# Reading a minibinder interface on a DUF86 protein, mutation by mutation

A histidine sits in the first turn of a helix on our target, a bacterial DUF86 domain-containing protein. Its ring can both pack against other side chains and form hydrogen bonds. Beyond it runs a strip of small, mostly nonpolar residues with charged groups along the edges.

The target sequence: MRPETPAHVWDALQASKRTQAIIDCLALDDYLADWIRQSAVERQLEIVGEALVRIRRDDSETSARIPDIHAIIATRNVIIHRYDDVDHVRVWAMLQHDIPRLIPTLESLLEEFGPPAR

The starting design, a 75-residue minibinder: QSMLEQVREYRDDPEELRAFAEAEIAKVTNKSPVTIGIYLWLAGLLVDISADLKDEDEREDILEQIADFLIDLQQ

Predicted complex (target, then binder):
Amino acid sequence: MRPETPAHVWDALQASKRTQAIIDCLALDDYLADWIRQSAVERQLEIVGEALVRIRRDDSETSARIPDIHAIIATRNVIIHRYDDVDHVRVWAMLQHDIPRLIPTLESLLEEFGPPAR
Amino acid sequence: QSMLEQVREYRDDPEELRAFAEAEIAKVTNKSPVTIGIYLWLAGLLVDISADLKDEDEREDILEQIADFLIDLQQ
């Protein structure tokens, strides 16, 4: 485990939790009609993806323990390069399935690693 | 041949790169149909991004990310 990995895991965890808070109590149709919340979610997914890119690049052992890391990193690239082609229904599906599964994985890693020194 | 080398073979043919990526995703057997749909959507857009970028360093970075994406799908 690289010394910076706990900070990256922490950043990914916090941003993942923010996506869940942003959509709390919304139905899909509420999300699809709300460009402000869509923008906020996309920003947080960029943060998650950037943290995961750093883990994947620098700490392959930890990276291998994060299921679906590839889908979240790919979503960051789509948002950065093709933001007007973001399929909000697909993002919603990720918020309902992939992000909720990611959170306990990141929490377990931090529990194992200890809180980031910085 | 590494996944990256295979992806690079199609760098100038986005239709074939898309077909290659779709074939690799079709080998995935341990994921739900919703997840497979997300993979297909993401792979298609990554291919389109690689085709639209003009800077060669940026294109190579996206091609590397396509390869990493497809590697991560394998168990």

The binder meets this site mainly through its third and fourth helices. Each step mutates the baseline, meaning the best design so far, and is compared with it. All structures and binding changes here come from computation, and none has been measured.

## Step 1: Ile38Val/Asp72Leu

Binder Ile38, in helix 3, rests on target Met94, while Asp72, in helix 4, lies against that histidine, target His70. What happens if the first shrinks and the second turns nonpolar?

Predicted binding is greatly reduced, and the baseline stays. The binder has no reliable placement on the target, and neither mutation can be singled out.

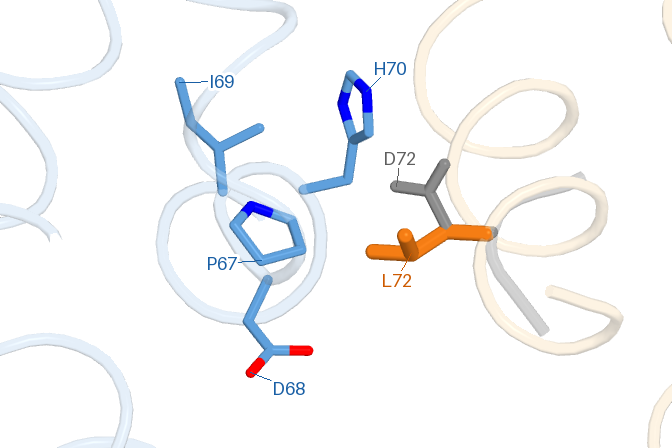
Asp72Leu near target Asp68, Ile69 and His70, with the old binder laid onto the new pose, the old side chain gray, the new one orange and target residues blue. Only one of the repeated predictions is pictured each time, with dashes for its possible hydrogen bonds; the text follows the consensus of the predictions, so the two can differ.

## Step 2: Gln65Asp/Asp68Leu

In binder helix 4, Gln65 hydrogen-bonds to target Asn77 and Asp68 forms a salt bridge with target Arg56. What if the negative charge moves to 65 and leucine takes position 68?

The result is a large predicted gain and a new baseline. Asp65 takes over the salt bridge while retaining the hydrogen bond, and Leu68 lies against target Arg56 and His70. The pair probably works by preserving the polar interactions while adding packing.

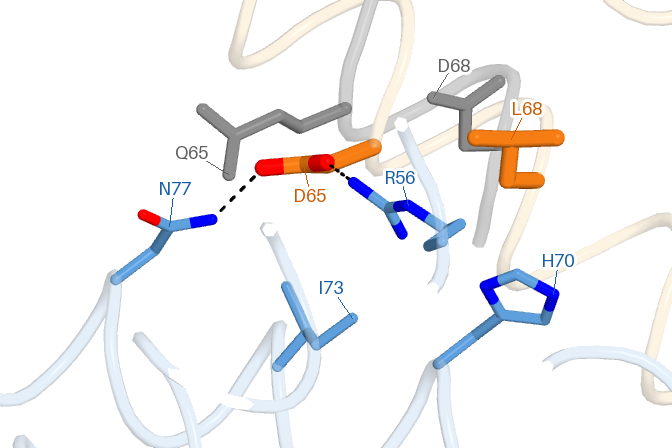
Gln65Asp/Asp68Leu with target Arg56, His70, Ile73 and Asn77.

## Step 3: Leu68Asn

Binder Leu68 now spans target Arg56 and His70. Can asparagine, similar in shape but polar, do that job?

This variant is a poorer predicted binder, so leucine stays. Asn68 touches His70 but not Arg56, suggesting that packing against the arginine matters.

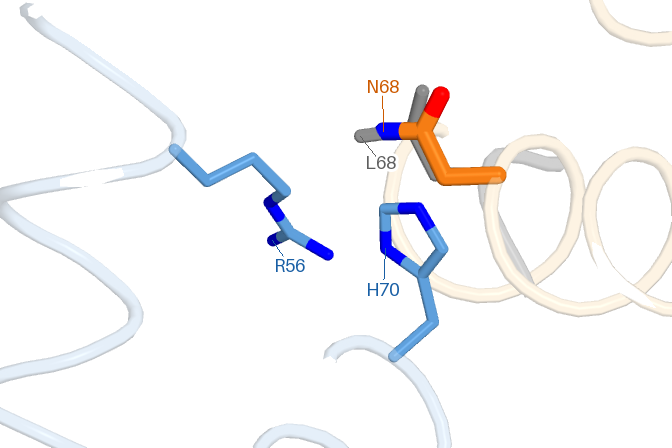
Leu68Asn beside target Arg56 and His70.

## Step 4: Trp41Val/Leu68Asp

Trp41, in binder helix 3, covers target Val78, Val86, Asp87 and Arg90. How does valine fare there, with aspartate returning in place of Leu68 beside target Arg56 and His70?

The pair is predicted to be strongly deleterious and is dropped. No dependable bound arrangement emerges. Losing the broad indole ring is a plausible cause, but its effect cannot be separated from the change at 68.

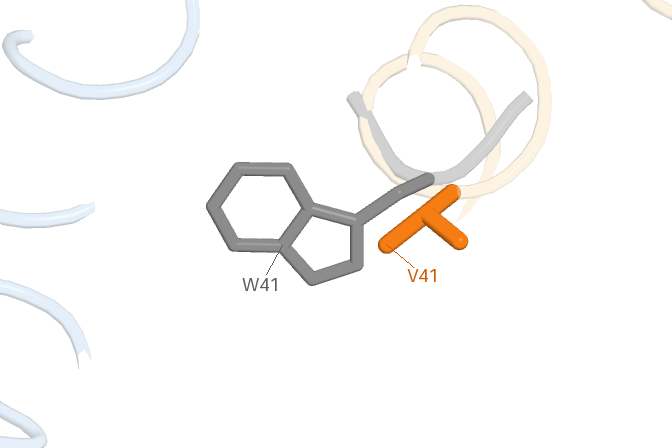
Trp41Val with the old binder laid onto the new pose and no target residue near enough to draw.

## Step 5: Lys31Leu/Tyr39Phe

Lys31, on a binder loop, sits near the similarly charged target Arg101, and Tyr39, in helix 3, grazes target Asp68 and Ala71. What comes of removing the lysine's charge and the tyrosine's hydroxyl?

A large predicted loss follows, and the baseline holds. Leu31 makes no lasting contact, Phe39 only brushes Ala71, and binder Asp72 is no longer close to target Asp68. These contacts do not explain so large a drop.

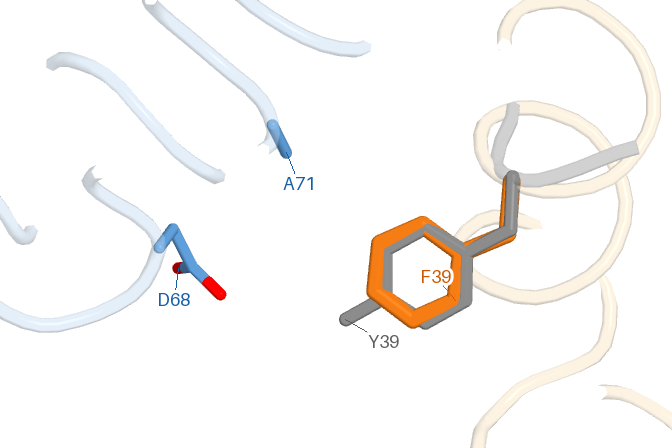
Tyr39Phe beside target Asp68 and Ala71.

## Step 6: Leu45Phe/Ile49Val

Along binder helix 3, Leu45 meets target Val78 and Asp85, and Ile49 meets target Val78, His81 and Arg82. Can one grow while the other shrinks?

The combination is expected to hurt badly and is discarded. The binder's position becomes uncertain. The ring may crowd the surface or the valine may leave a gap, but this step cannot tell which.

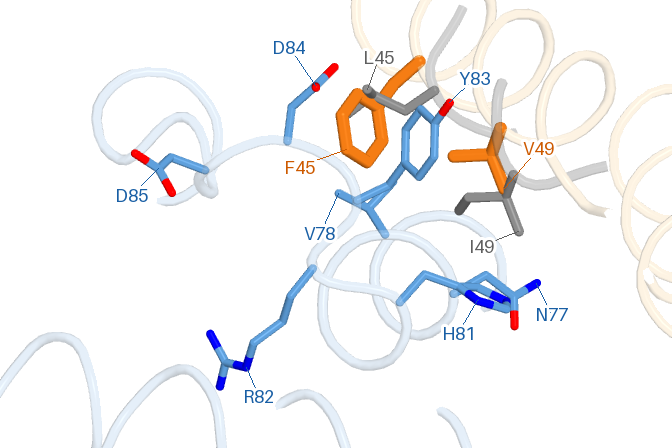
Leu45Phe/Ile49Val with target Val78, His81, Arg82 and Asp85.

## Step 7: Ile62Val

Ile62, in binder helix 4, leans on target Asn77. Does trimming it by one carbon matter?

Predicted binding is reduced, and isoleucine is kept. Val62 has no consistent contact with the target, probably because it falls short of Asn77.

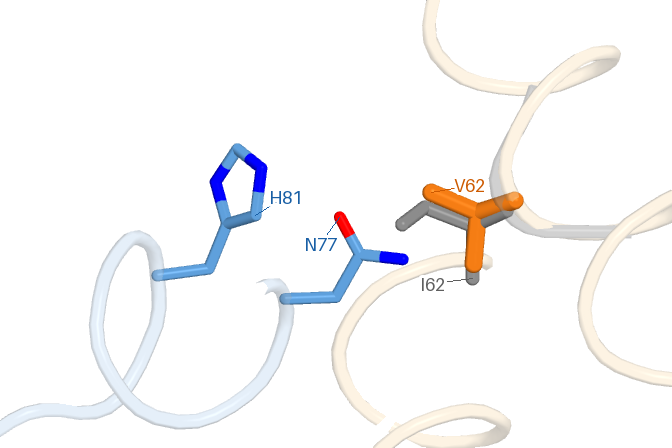
Ile62Val near target Asn77 and His81.

## Step 8: Leu42Val/Ile62Val

Leu42, in binder helix 3, sits over target Ala71, Ala74 and Thr75. What if it becomes valine along with Ile62, the neighbor of target Asn77?

This is a much poorer predicted binder, with no trustworthy pose, and is set aside. Since Ile62Val alone costs less, shortening Leu42 likely adds to the damage.

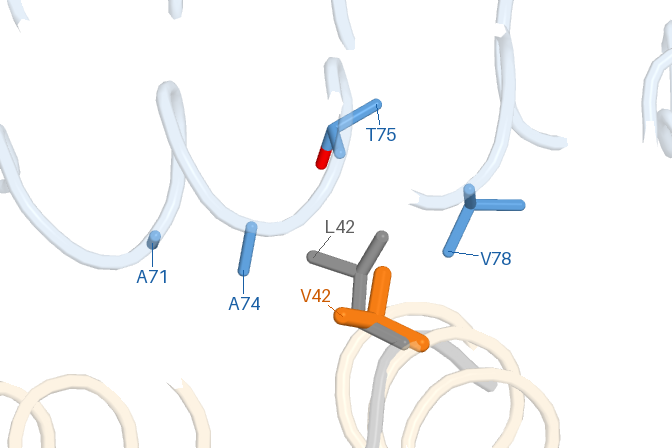
Leu42Val with target Ala71, Ala74, Thr75 and Val78.

## Step 9: Phe69Val

Phe69, in binder helix 4, presses against target His70 and Ala71. How does a much smaller valine compare?

Predicted binding is greatly improved, and Val69 joins the baseline. It still touches His70, while binder Tyr39 now settles onto Ala71. The phenyl ring may have been too bulky to let its neighbors seat well.

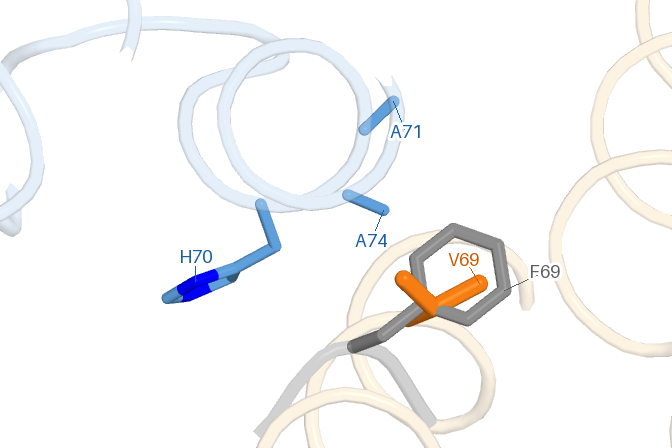
Phe69Val beside target His70, Ala71 and Ala74.

## Step 10: Glu58Met/Leu68Met

In binder helix 4, Glu58 has no regular partner on the target, whereas Leu68 contacts target Arg56 and His70. What does methionine do at both positions?

The outcome is a predicted loss, so neither is kept. Met58 only skims target His81, and Met68 retains His70 without Arg56. That echoes Leu68Asn, although either mutation could contribute.

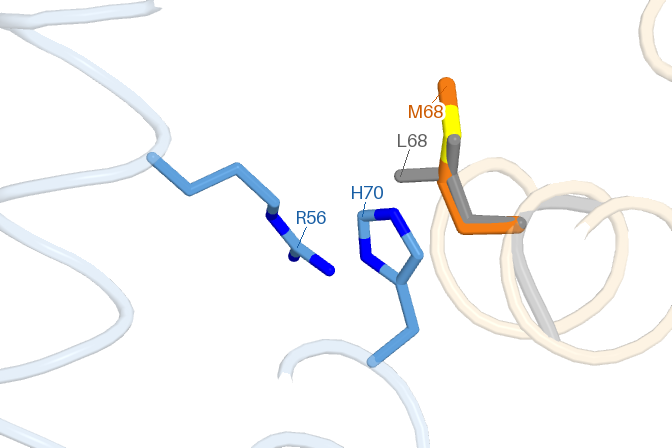
Leu68Met beside target Arg56 and His70.

## Step 11: Leu42Phe

Binder Leu42 faces the small side chains of target Ala71, Ala74 and Thr75. Is there room for phenylalanine?

The mutation is predicted to be highly deleterious, and leucine remains. Phe42 touches the same residues, but binder Ile38, Tyr39 and Leu46 lose their respective contacts with target Met94, Ala71 and Ala74. The ring seems to prop helix 3 away from the surface.

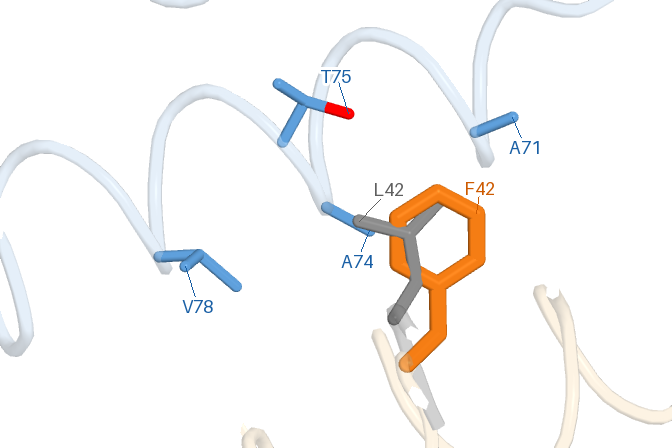
Leu42Phe with target Ala71, Ala74, Thr75 and Val78.

## Step 12: Leu68Gln

Binder Leu68 offers only nonpolar contact to target Arg56 and His70. What about glutamine, which can form hydrogen bonds?

Predicted binding is sharply reduced, leaving the baseline as it is. Gln68 touches and hydrogen-bonds to His70, and binder Tyr39 gains a hydrogen bond to target Asp68, but the Arg56 packing disappears. The new bonds, which must compete with water, apparently cannot replace leucine's fit.

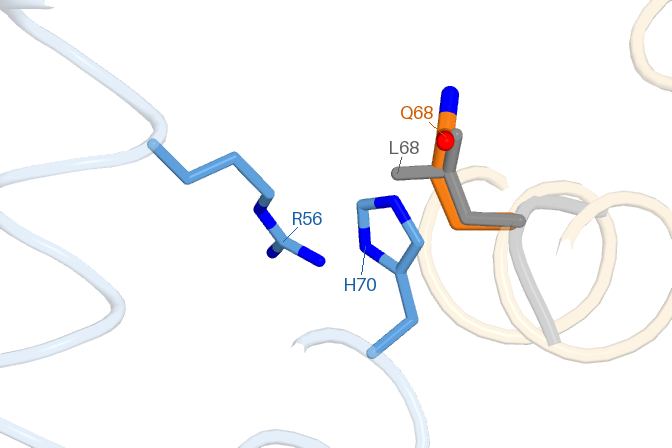
Leu68Gln beside target Arg56 and His70.

## Step 13: Tyr39Lys/Ile49Thr

Binder Tyr39 rests on target Ala71, and Ile49 on target Val78, His81 and Arg82. How does helix 3 respond to more polar residues at both?

The predicted loss is large, and the pair is dropped. Lys39 still meets Ala71, but Thr49 keeps only His81. Binder Leu46 shifts from target Ala74 to Val78, binder Asp48 loses a backbone hydrogen bond with target Arg82, and binder Val69 leaves target His70. Together the mutations appear to unsettle both helices.

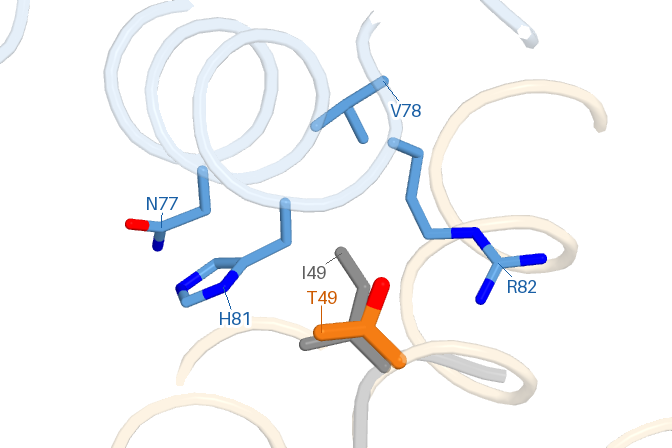
Ile49Thr with target Asn77, Val78, His81 and Arg82.

## Step 14: Asp52Phe

Asp52, in binder helix 3, forms a salt bridge with target Arg82. Could an aromatic ring partner the arginine instead?

The swap is expected to hurt, so aspartate stays. Phe52 finds no stable contact, and the backbone hydrogen bond between binder Asp48 and Arg82 also goes. The salt bridge may help hold the arginine in place.

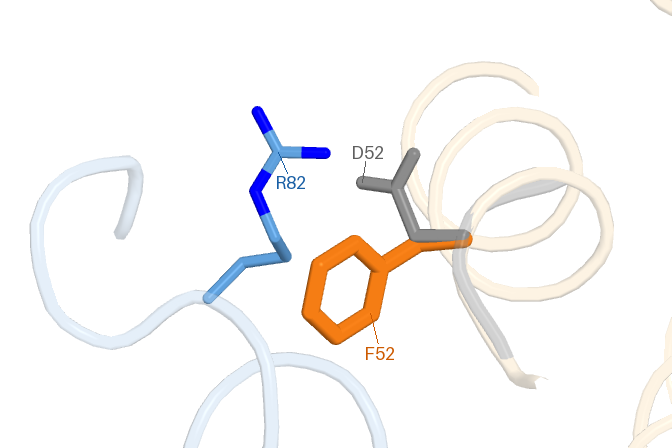
Asp52Phe near target Arg82.

## Step 15: Leu42Ile

Isoleucine matches leucine in size but branches closer to the backbone. Can it stand in for binder Leu42 on target Ala71, Ala74 and Thr75?

It makes a far poorer predicted binder and is not retained. Ile42 reaches only Ala71, although binder Tyr39 gains a hydrogen bond to target Asp68. Shape seems to matter here as well as size.

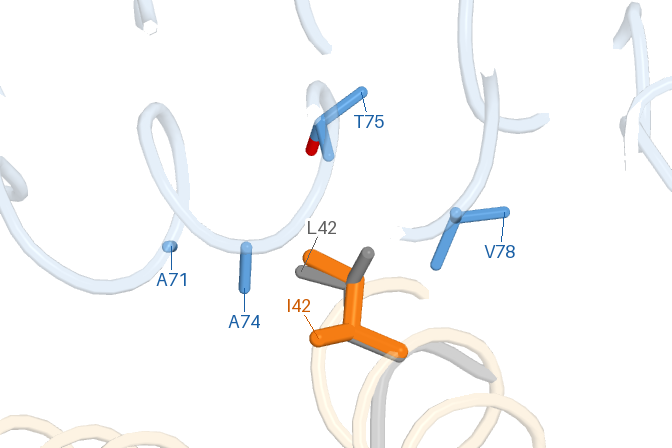
Leu42Ile with target Ala71, Ala74, Thr75 and Val78.

## Step 16: Asp72Glu

Binder Asp72 touches target His70 and lies near the negative charge of target Asp68. What does one more methylene group do?

It is predicted to be beneficial, and Glu72 enters the baseline. Glu72 lies against target Asp68 and His70 and hydrogen-bonds to the backbone of target Ile69, His70 and Ala71. The first turn of a helix has unpaired NH groups, and the longer acid likely caps them, outweighing the nearby like charge.

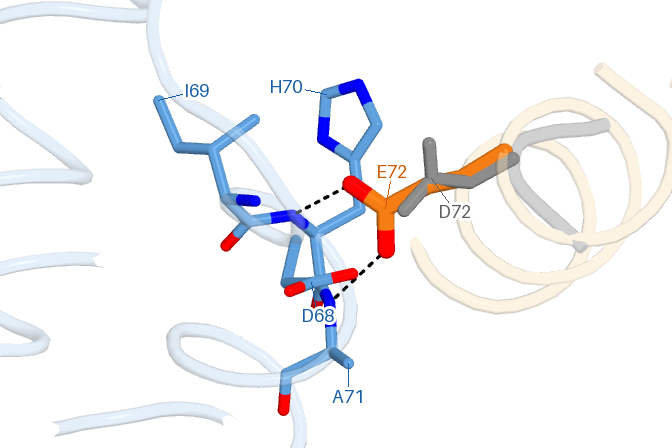
Asp72Glu with target Asp68, Ile69, His70 and Ala71.

## Step 17: Glu72Leu

Binder Glu72 bonds to the backbone at the start of the target helix, yet remains close to the acidic target Asp68. How does uncharged leucine compare?

Predicted binding is greatly reduced, so glutamate stays. Leu72 still contacts target Asp68 and His70, but the hydrogen bonds are gone. This supports the idea that capping is glutamate's main contribution.

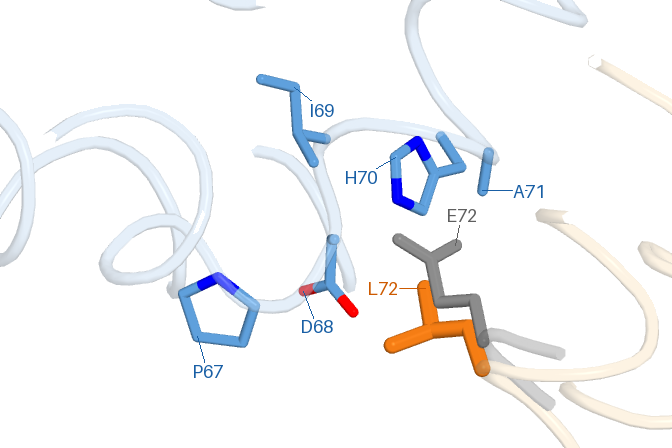
Glu72Leu with target Pro67, Asp68, Ile69, His70 and Ala71.

## Step 18: Leu42Phe

Binder Leu42 still covers target Ala71, Ala74 and Thr75. Does phenylalanine behave differently with Glu72 in place?

Again there is a large predicted loss, and leucine is kept. Phe42 holds its local contacts, while binder Ile38 loses target Ala93 and Met94, and binder Leu46 loses target Ala74. The ring probably acts as a wedge here too.

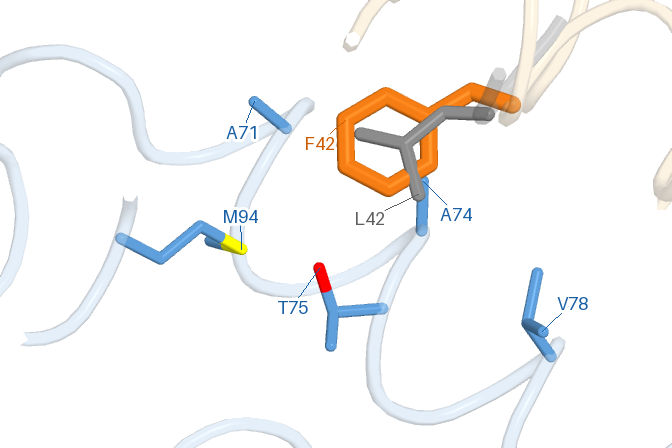
Leu42Phe with target Ala71, Ala74, Thr75, Val78 and Met94.

## Gln65Asp/Asp68Leu/Phe69Val/Asp72Glu together

The best design overall carries the mutations from steps 2, 9 and 16, all in helix 4. It is a much better predicted binder than the start, and its interface is modelled with confidence.

Its sequence: QSMLEQVREYRDDPEELRAFAEAEIAKVTNKSPVTIGIYLWLAGLLVDISADLKDEDEREDILEDIALVLIELQQ

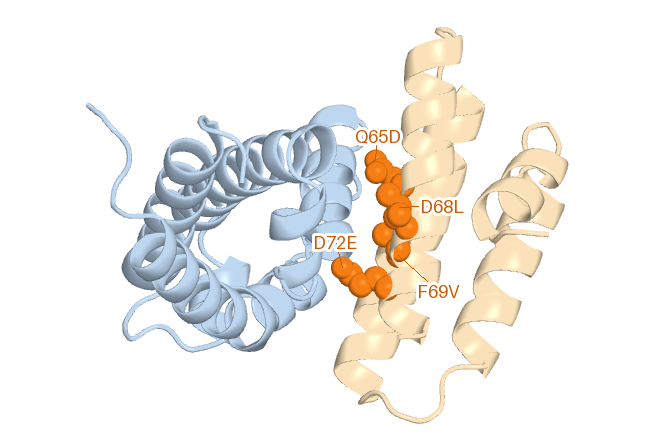
The whole final complex, with the target pale blue, the binder pale orange and side chains that differ from the start as orange spheres.

## What this target wants from a binder

On binder helix 3, the predictions favor a closely fitted hydrophobic face. The clearest requirement is leucine at 42, over target Ala71, Ala74 and Thr75. Binder Ile38, Tyr39, Trp41, Leu45 and Ile49 extend that face, though they are only mutated in pairs, and Leu46 beside them is untested. At the edge, an acid at binder position 52 pairs with target Arg82.

On binder helix 4, they favor Ile62 reaching target Asn77, Asp65 linking target Arg56 and Asn77, Leu68 spanning target Arg56 and His70, and a compact Val69 beside that histidine. Position 72 does best with glutamate, an acid long enough to cap the target helix.

The predictions argue against aromatic bulk at binder positions 42 and 69, branching near the backbone at 42, a shorter side chain at 62, polar residues at 68, and nonpolar replacements for the acids at 52 and 72.